# Nanobody substitutions against a family 2 glycosyltransferase

The target is a glycosyltransferase family 2 protein from Glutamicibacter arilaitensis, or possibly one domain of it. The site is a strand and the loop after it, flanked by helices.

Target sequence: MRKAVKSTMTLIPGRISVVIPAYNQEAYICDALSSLVRQKLGRWELEVLVVDDASDDQTAALVRSYQDQLPGLKLISLTENAGVSAARNAGLEQATGEYFTFLDPDDWYSPSTWKRWPNP

Starting nanobody: QVQLQESGGGLVQAGGSLRLSCAKSGRSRYTYDMGWFRQAPGKEREFVAAIFWDSGRANYADSVKGRFTILRDKGMNTAYLQMNSLEPEDTAVYYCAAGLWLLSSERDYNFWGQGTQVTVSS

Structure prediction before any mutation:
């Protein structure tokens, strides 16, 4: 997990931005998002940014179905497939958290992952 | 760069109907969802409705559910707000907005129109 650095911008203390690049990940995206719903955050606040890299399956619709369970969830849709590096960069451009991390859709976290972070 | 141009505002009697239009122009590598906000004199700007650009699924503020319908025409690159059963409390400047994600907060929208006045007389 990395501390965010952006020129002239004020980053939000105590917020972690989770950037999830996704392309045709309907098989995995719900598990990844559900793992974030289950996170025990302590004093941390999550901003979850899924970058949909022009998927042609149900990836985007499944992400949108999590809107009520993840209040900090944001979906960024690209108009054409640009690859994982471009999707990650698009997510970082929109991230506002003091810290950020990447989560691949076929990966996910245990419920206590963020309890080990220092308090903000 | 994305630009939004609103039209269709005006004066209408209570119980009447009005349709607002918002034309989106300019290039972007992002697909934007579209929304409408409004601001009455002396009040904060508030969410009215938003639409997912790809699916056409819409969300509404409780105060307008059943009376307002947000629509989009992908071919014309235009969003609409059909306002029926208008009440004096609907009087406001209505703003079109485009954003990368569909939320009810104005902070989540990247581009804004200039606003169009809707006045509902009693």
């Amino acid at each position: 997990m990395r501390k965010a650095v952006k020129s002239t911008m004020t980053l939000i203390p105590g917020r972690i931005s989770v950037v999830i690049p996704a392309y045709n990940q309907e098989a995995y995206i719900c598990d990844a998002l559900s793992s974030l719903v289950r996170q025990k955050l302590g004093r941390w606040e999550l901003e979850v940014l899924v970058v949909d890299d022009a998927s042609d399956d149900q990836t985007a619709a499944l992400v949108r179905s999590y809107q009520d369970q993840l209040p900090g969830l944001k979906l960024i849709s690209l108009t054409e497939n640009a690859g994982v590096s471009a999707a990650r960069n698009a997510g970082l451009e929109q991230a506002t958290g003091e810290y950020f991390t990447f989560l691949d859709p076929d990966d996910w976290y245990s419920p206590s992952t963020w309890k080990r972070w220092p308090n903000p | 760069q994305v630009q939004l141009q609103e039209s269709g505002g005006g004066l209408v009697q209570a119980g009447g109907s009005l349709r607002l239009s918002c034309a989106k122009s300019g290039r972007s590598r992002y697909t934007y969802d579209m929304g409408w906000f409004r601001q009455a004199p002396g009040k904060e700007r508030e969410f009215v409705a938003a639409i997912f650009w790809d699916s056409g699924r819409a969300n509404y503020a409780d105060s307008v559910k059943g009376r307002f319908t947000i629509l989009r025409d992908k071919g014309m690159n235009t969003a609409y707000l059909q306002m029926n059963s208008l009440e004096p409390e609907d009087t406001a400047v209505y703003y079109c907005a485009a954003g990368l994600w569909l939320l009810s907060s104005e902070r989540d929208y990247n581009f804004w129109g200039q606003g169009t006045q809707v006045t509902v007389s009693s």

Every structure and binding effect described here is predicted by computation, not measured. Numbering is sequential along each chain and follows no antibody scheme.

At the start, the binder's CDR1 loop meets the target from Ile76 to Thr79, and at Arg64 and Glu93. CDR2 also touches target Arg64, while CDR3 reaches target Gln67, Lys74, Ile76 and Gln94. Each variant is made from and compared with the reference, the best design so far, and its substitutions carry forward only if it becomes the new reference.

## Tyr30Phe

Q: What does Tyr30Phe do in CDR1?

A: Predicted binding is improved, and this variant becomes the reference. Removing the hydroxyl costs a hydrogen bond to target Glu93, but the ring stays against target Ile76 and Leu78 and adds Ala90. This nonpolar patch plausibly suits phenylalanine well enough to offset the lost bond.

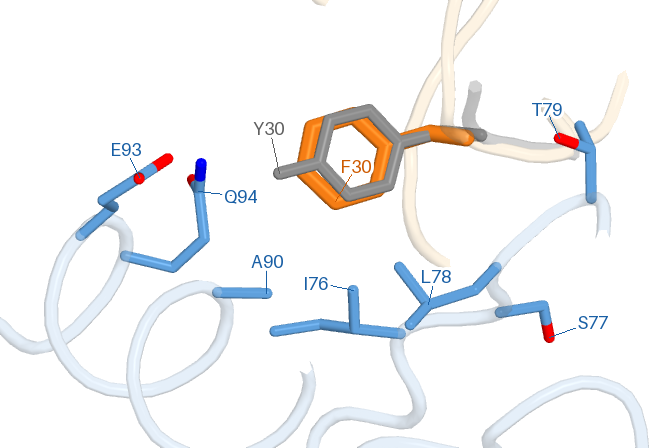
Tyr30Phe near target Ile76, Leu78, Ala90 and Glu93, with the old side chain gray, the new one orange and target residues blue. Only one of the repeated predictions is pictured each time, with dashes for its possible hydrogen bonds; the text counts only contacts that most of the models share.

## Ser28Trp, Thr31Ala and Asp33Ile

Q: How do Ser28Trp, Thr31Ala and Asp33Ile fare together in CDR1?

A: Predicted affinity falls sharply, and no reliable binding arrangement emerges. In the reference, Ser28 grazes target Thr79, Thr31 lies against target Ser77, and Asp33 forms a salt bridge with target Arg64. Added bulk, reduced packing or the missing charge could each contribute.

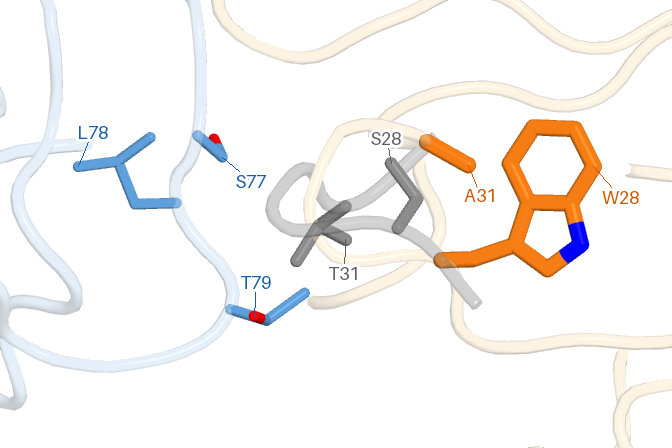
Ser28Trp and Thr31Ala overlaid on the reference pose, with target Ser77, Leu78 and Thr79.

## Ser28Met

Q: What happens with Ser28Met alone?

A: The variant scores far below the reference and cannot be placed with confidence. Serine's faint contact with target Thr79 does not explain so large a loss. A small polar residue here may help CDR1 hold its shape.

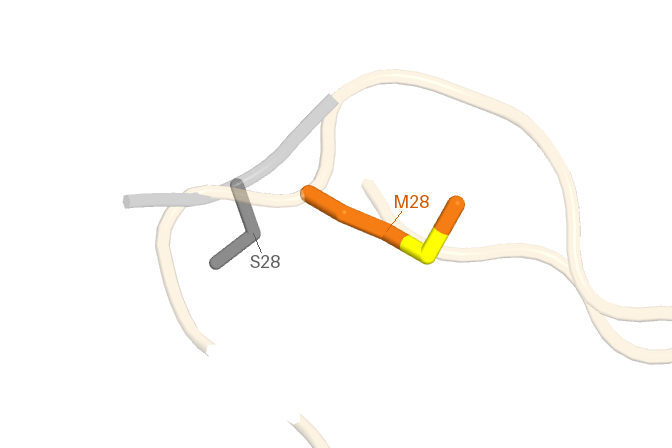
Ser28Met overlaid on the reference pose, with no target residue near enough to draw.

## Trp101Gly

Q: How does Trp101Gly in CDR3 affect the design?

A: The modelled interaction gets weaker. Tryptophan spreads across target Lys74, Ile76 and Gln94, whereas glycine makes a main-chain hydrogen bond with target Leu75. Binder Leu100 also loses touch with target Gln94. The new bond apparently cannot replace the surface that the large ring buries.

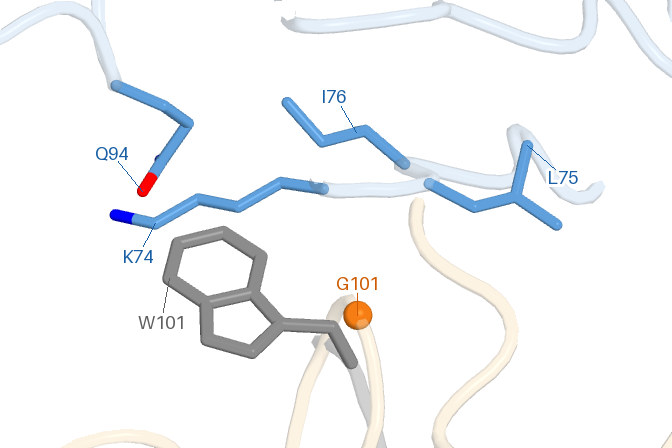
Trp101Gly with target Lys74, Leu75, Ile76 and Gln94.

## Asp54Val and Leu102Ile

Q: What follows from Asp54Val in CDR2 with Leu102Ile in CDR3?

A: Predicted binding is greatly reduced, leaving the binder's position uncertain. Neither original residue touches the target consistently, so contacts offer no explanation. Both replacements branch close to the backbone, which might alter the loops.

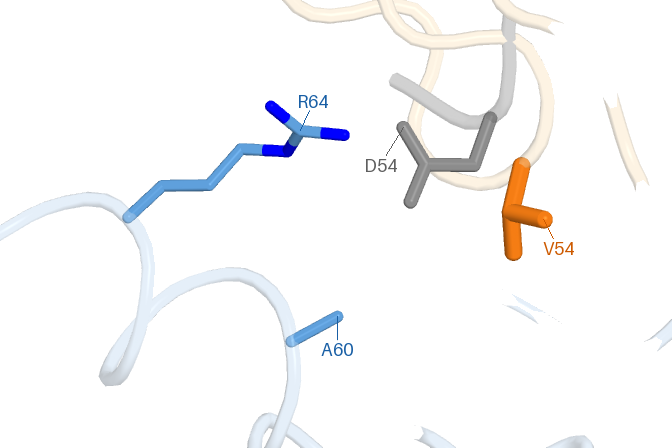
Asp54Val with target Ala60 and Arg64.

## Arg29Glu and Phe30Ile

Q: How does CDR1 respond to Arg29Glu and Phe30Ile?

A: The variant badly underperforms in silico, with no dependable model of the complex. Arg29 normally hydrogen-bonds through its backbone to target Thr79 and forms a salt bridge with target Glu93, which glutamate would likely repel. Isoleucine may also cover the nonpolar patch less well than a ring.

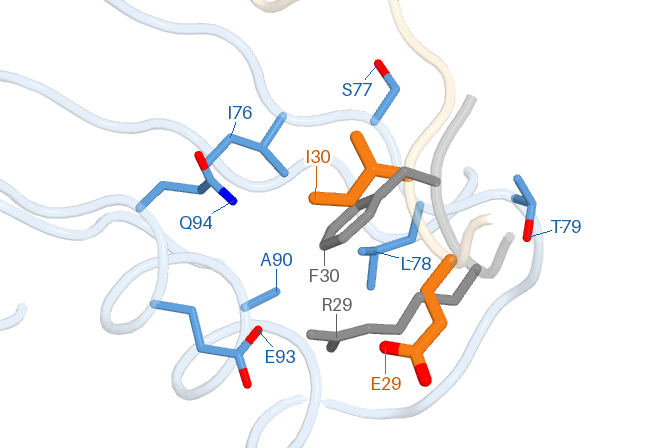
Arg29Glu and Phe30Ile with target Ile76, Leu78, Thr79 and Glu93.

## Phe30Ser, Thr31Gln and Leu100Tyr

Q: What comes of combining Phe30Ser, Thr31Gln and Leu100Tyr?

A: Predicted affinity drops steeply, and the binding mode is unresolved. The substitutions alter side chains that meet the target's nonpolar patch, Ser77 and Gln94, respectively. Serine seems too small and polar for that patch, but its effect is not isolated.

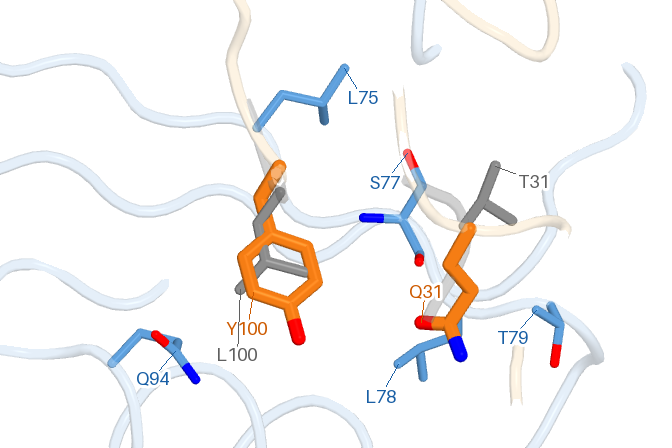
Thr31Gln and Leu100Tyr overlaid on the reference pose, with target Ser77, Leu78 and Gln94.

## Phe30Asn, Leu102Ile and Leu103Gly

Q: Where do Phe30Asn, Leu102Ile and Leu103Gly leave the design?

A: It scores far below the reference, without a trustworthy pose. Of these residues, only Phe30 has steady contacts in the reference, with target Ile76, Leu78 and Ala90. A polar amide probably suits them poorly, though the CDR3 substitutions could also disturb their loop.

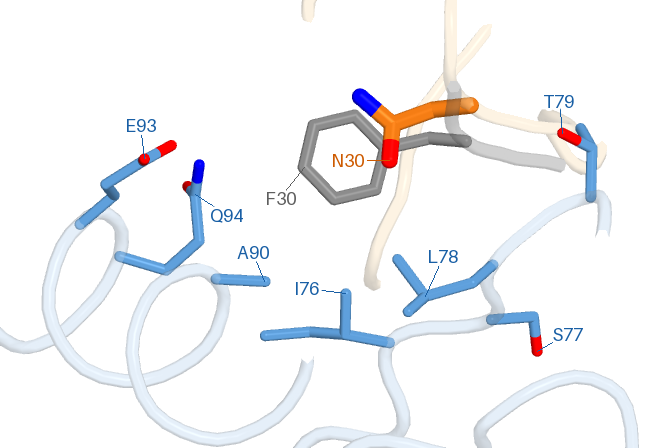
Phe30Asn overlaid on the reference pose, with target Ile76, Leu78 and Ala90.

## Ser28Leu, Arg29Ser and Phe52Ile

Q: What is the effect of Ser28Leu, Arg29Ser and Phe52Ile?

A: The modelled interaction gets much weaker, and its geometry is unclear. Ser29 cannot keep the salt bridge to target Glu93, and Ile52 lacks the CDR2 ring that rests on target Arg64. Leu28 may share whatever liability methionine has there.

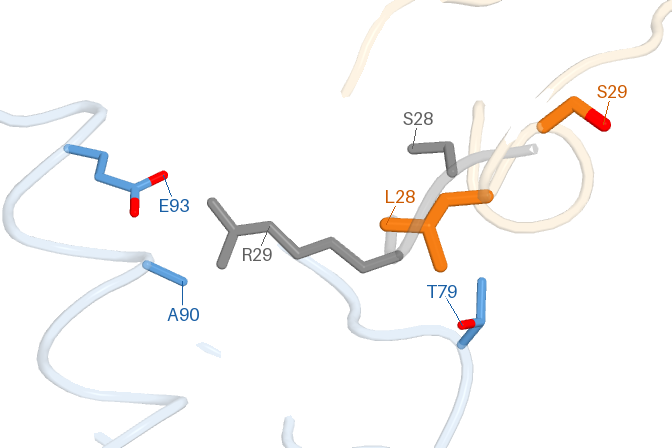
Ser28Leu and Arg29Ser overlaid on the reference pose, with target Thr79, Ala90 and Glu93.

## Arg29Gln and Phe30Gln

Q: How do Arg29Gln and Phe30Gln compare with the reference?

A: Predicted binding is strongly reduced, and no convincing complex forms. Glutamine offers neither arginine's charge for target Glu93 nor phenylalanine's flat face for target Ile76 and Leu78. Either loss could matter.

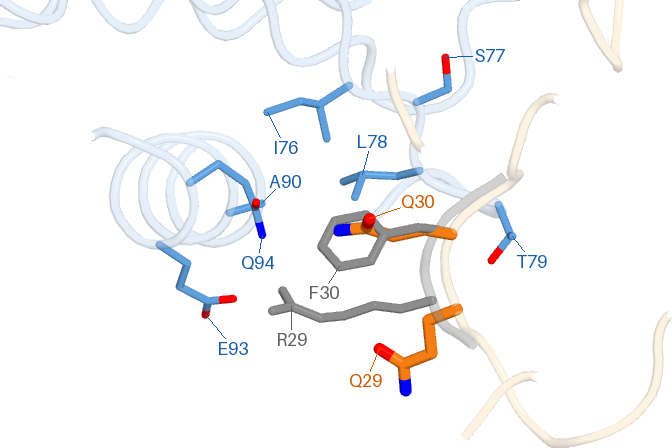
Arg29Gln and Phe30Gln overlaid on the reference pose, with target Ile76, Leu78 and Glu93.

## Phe52Tyr and Arg57Ser

Q: What do Phe52Tyr and Arg57Ser do in CDR2?

A: Predicted affinity rises, and both join Phe30 in the new reference. Tyrosine leans on target Arg64 as phenylalanine does, and neither residue at position 57 makes a lasting contact. The contacts therefore leave the gain unexplained. Less positive charge in the loop facing target Arg64 might help, as might the added hydroxyl.

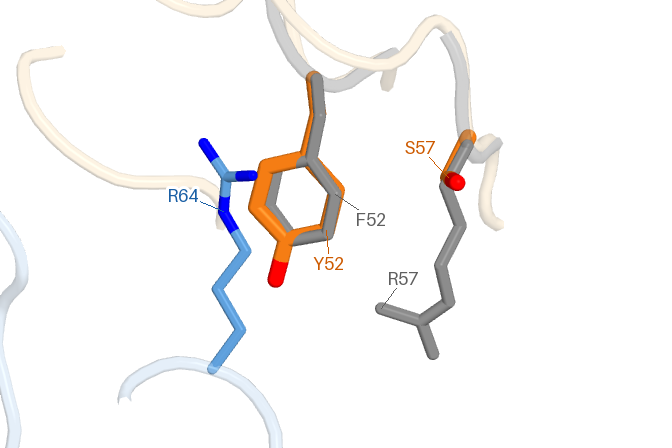
Phe52Tyr and Arg57Ser with target Arg64.

## Tyr52Arg

Q: And Tyr52Arg on its own?

A: Predicted affinity falls a long way, and the binder has no well-defined placement. An aromatic ring can lie favorably against target Arg64, whereas another arginine brings like charges together. Repulsion, along with loss of the ring, is a likely cause.

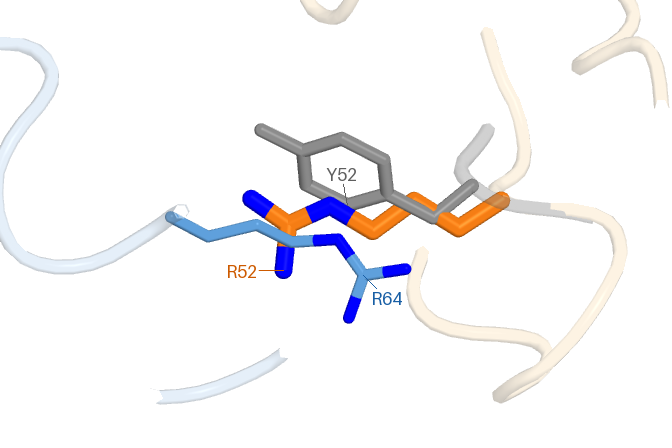
Tyr52Arg with target Arg64.

## Arg29Val, Asp54Gly and Leu103His

Q: What results from Arg29Val, Asp54Gly and Leu103His?

A: The variant underperforms by a wide margin in silico, and its pose is doubtful. Asp54 only brushes target Arg64 and Ser77, and Leu103 has no consistent partner. The clearest loss is Arg29's salt bridge to target Glu93, although changes in loop shape could contribute.

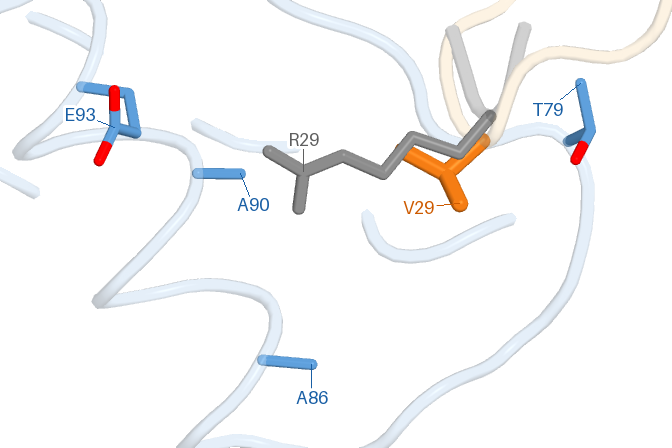
Arg29Val with target Thr79, Ala86, Ala90 and Glu93.

## Phe30Leu and Asp54Arg

Q: How does the pairing of Phe30Leu and Asp54Arg perform?

A: It scores far below the reference and yields no reliable complex. Leucine is nonpolar but may not match the ring's fit on target Ile76, Leu78 and Ala90. Arg54 would also put positive charge near target Arg64.

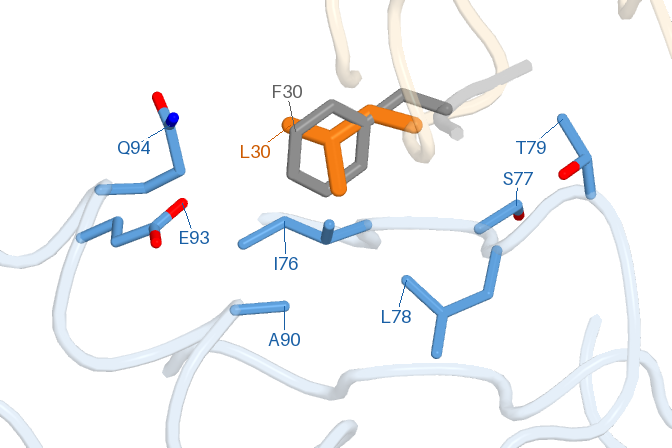
Phe30Leu with target Ile76, Leu78 and Ala90.

## Arg29Phe, Leu100Ile and Trp101Arg

Q: What happens with Arg29Phe, Leu100Ile and Trp101Arg?

A: The modelled interaction weakens greatly, with no clear docking position. The variant removes the charge paired with target Glu93, reshapes the side chain on target Gln94, and replaces the ring on target Lys74 and Ile76 with a positive group. Their separate costs are unknown.

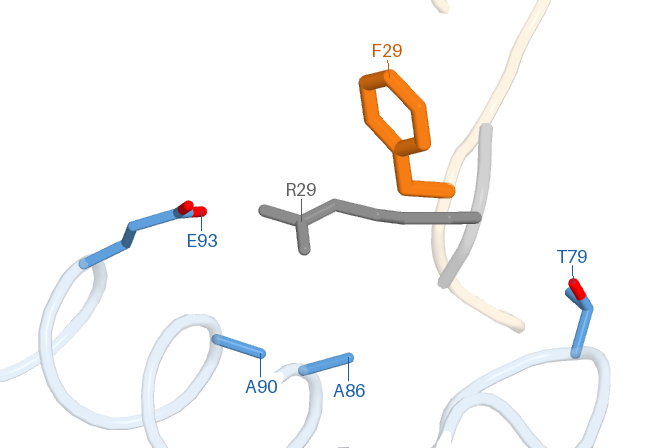
Arg29Phe overlaid on the reference pose, with target Thr79, Ala90 and Glu93.

## Phe30Tyr, Thr31Ile and Leu103Ser

Q: What comes of Phe30Tyr, Thr31Ile and Leu103Ser?

A: Predicted binding is greatly improved, making this the new reference. The restored Tyr30 keeps target Ile76 and Leu78, trading Ala90 for the hydrogen bond to Glu93. Ile31 retains threonine's main-chain hydrogen bond and packing with target Ser77 and extends to Leu78 and Thr79. Position 103 still has no stable contact.

In CDR2, Tyr52 gains a hydrogen bond to target Gln67, and Ser55 settles against target Arg64. Isoleucine's larger nonpolar surface plausibly helps, but no single substitution can take the credit.

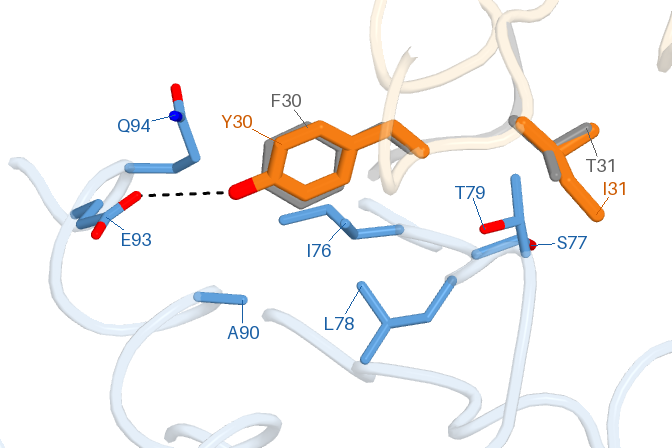
Phe30Tyr and Thr31Ile with target Ile76, Ser77, Leu78, Thr79 and Glu93.

## Tyr30Arg, Ile31Met and Ser55Asn

Q: How do Tyr30Arg, Ile31Met and Ser55Asn fare?

A: Predicted affinity falls sharply. Arg30 keeps target Leu78, swaps Ile76 for Ala90 and forms a salt bridge with Glu93, while binder Arg29 switches from that partner to target Glu80. Met31 holds target Ser77 but loses Leu78 and Thr79. Asn55 stays against target Arg64, which gains a salt bridge from binder Asp54. The new charge pairs apparently do not make up for the lost packing.

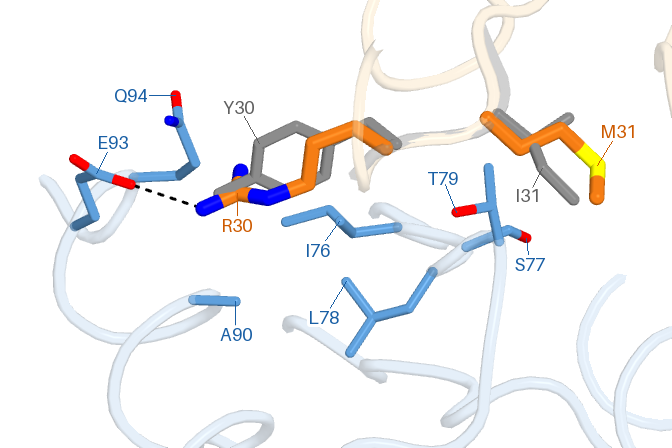
Tyr30Arg and Ile31Met with target Ile76, Ser77, Leu78 and Glu93.

## Ser28His, Tyr52Val and Asp54Glu

Q: What is the effect of Ser28His, Tyr52Val and Asp54Glu?

A: Predicted binding is reduced. Val52 still meets target Arg64 but lacks the hydroxyl that bonds to target Gln67, and binder Ser55 loses its contact with that arginine. His28, like serine, just skims target Thr79, while Glu54 keeps a faint contact with target Arg64 but not Ser77. The thinner CDR2 interface is a plausible cause.

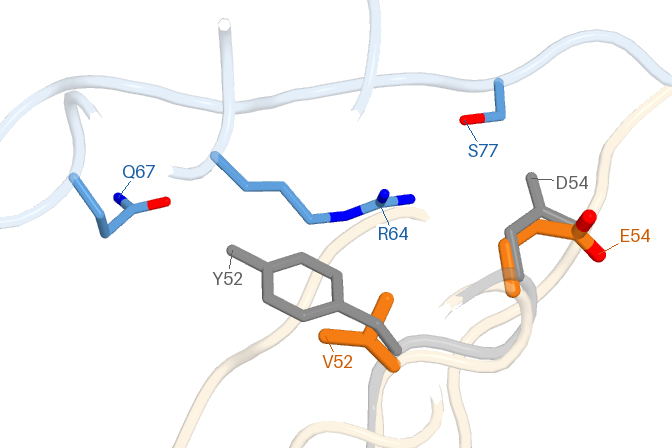
Tyr52Val and Asp54Glu with target Arg64, Gln67 and Ser77.

## What this target wants from a binder

The best design overall comes from the Phe30Tyr, Thr31Ile and Leu103Ser variant. It scores far above the start, with a confidently predicted interface. Because position 30 returns to tyrosine, its net substitutions are Thr31Ile, Phe52Tyr, Arg57Ser and Leu103Ser.

Final nanobody: QVQLQESGGGLVQAGGSLRLSCAKSGRSRYIYDMGWFRQAPGKEREFVAAIYWDSGSANYADSVKGRFTILRDKGMNTAYLQMNSLEPEDTAVYYCAAGLWLSSSERDYNFWGQGTQVTVSS

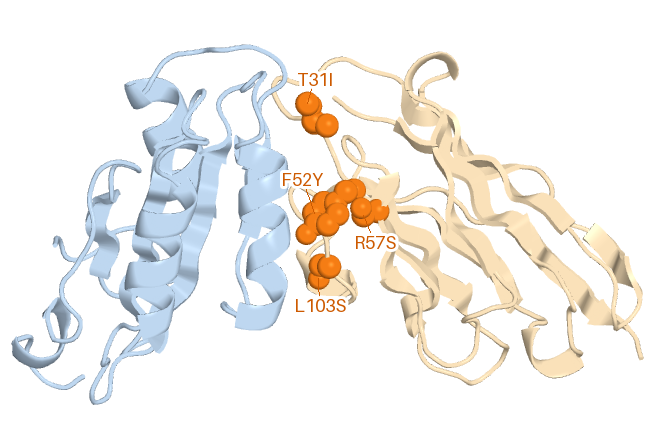
The final complex, with the target pale blue, the binder pale orange and side chains that differ from the start as orange spheres.

The predictions favor a CDR1 whose backbone pairs with target Ser77 and Thr79. Its preferred side chains are arginine at 29 for target Glu93, an aromatic ring at 30 for target Ile76 and Leu78, and a branched nonpolar isoleucine at 31 for target Ser77 through Thr79.

In CDR2, they favor tyrosine at 52, with its ring on target Arg64 and its hydroxyl bonded to target Gln67, supported by Ser55. In CDR3, they favor a broad tryptophan at 101 across target Lys74, Ile76 and Gln94, with Leu100 beside it.

Single substitutions argue against methionine at binder position 28, arginine at 52 and glycine at 101. Less certainly, because the evidence comes from combined substitutions, the predictions disfavor losing the positive charge at 29, the ring at 30, or the aspartates at 33 and 54.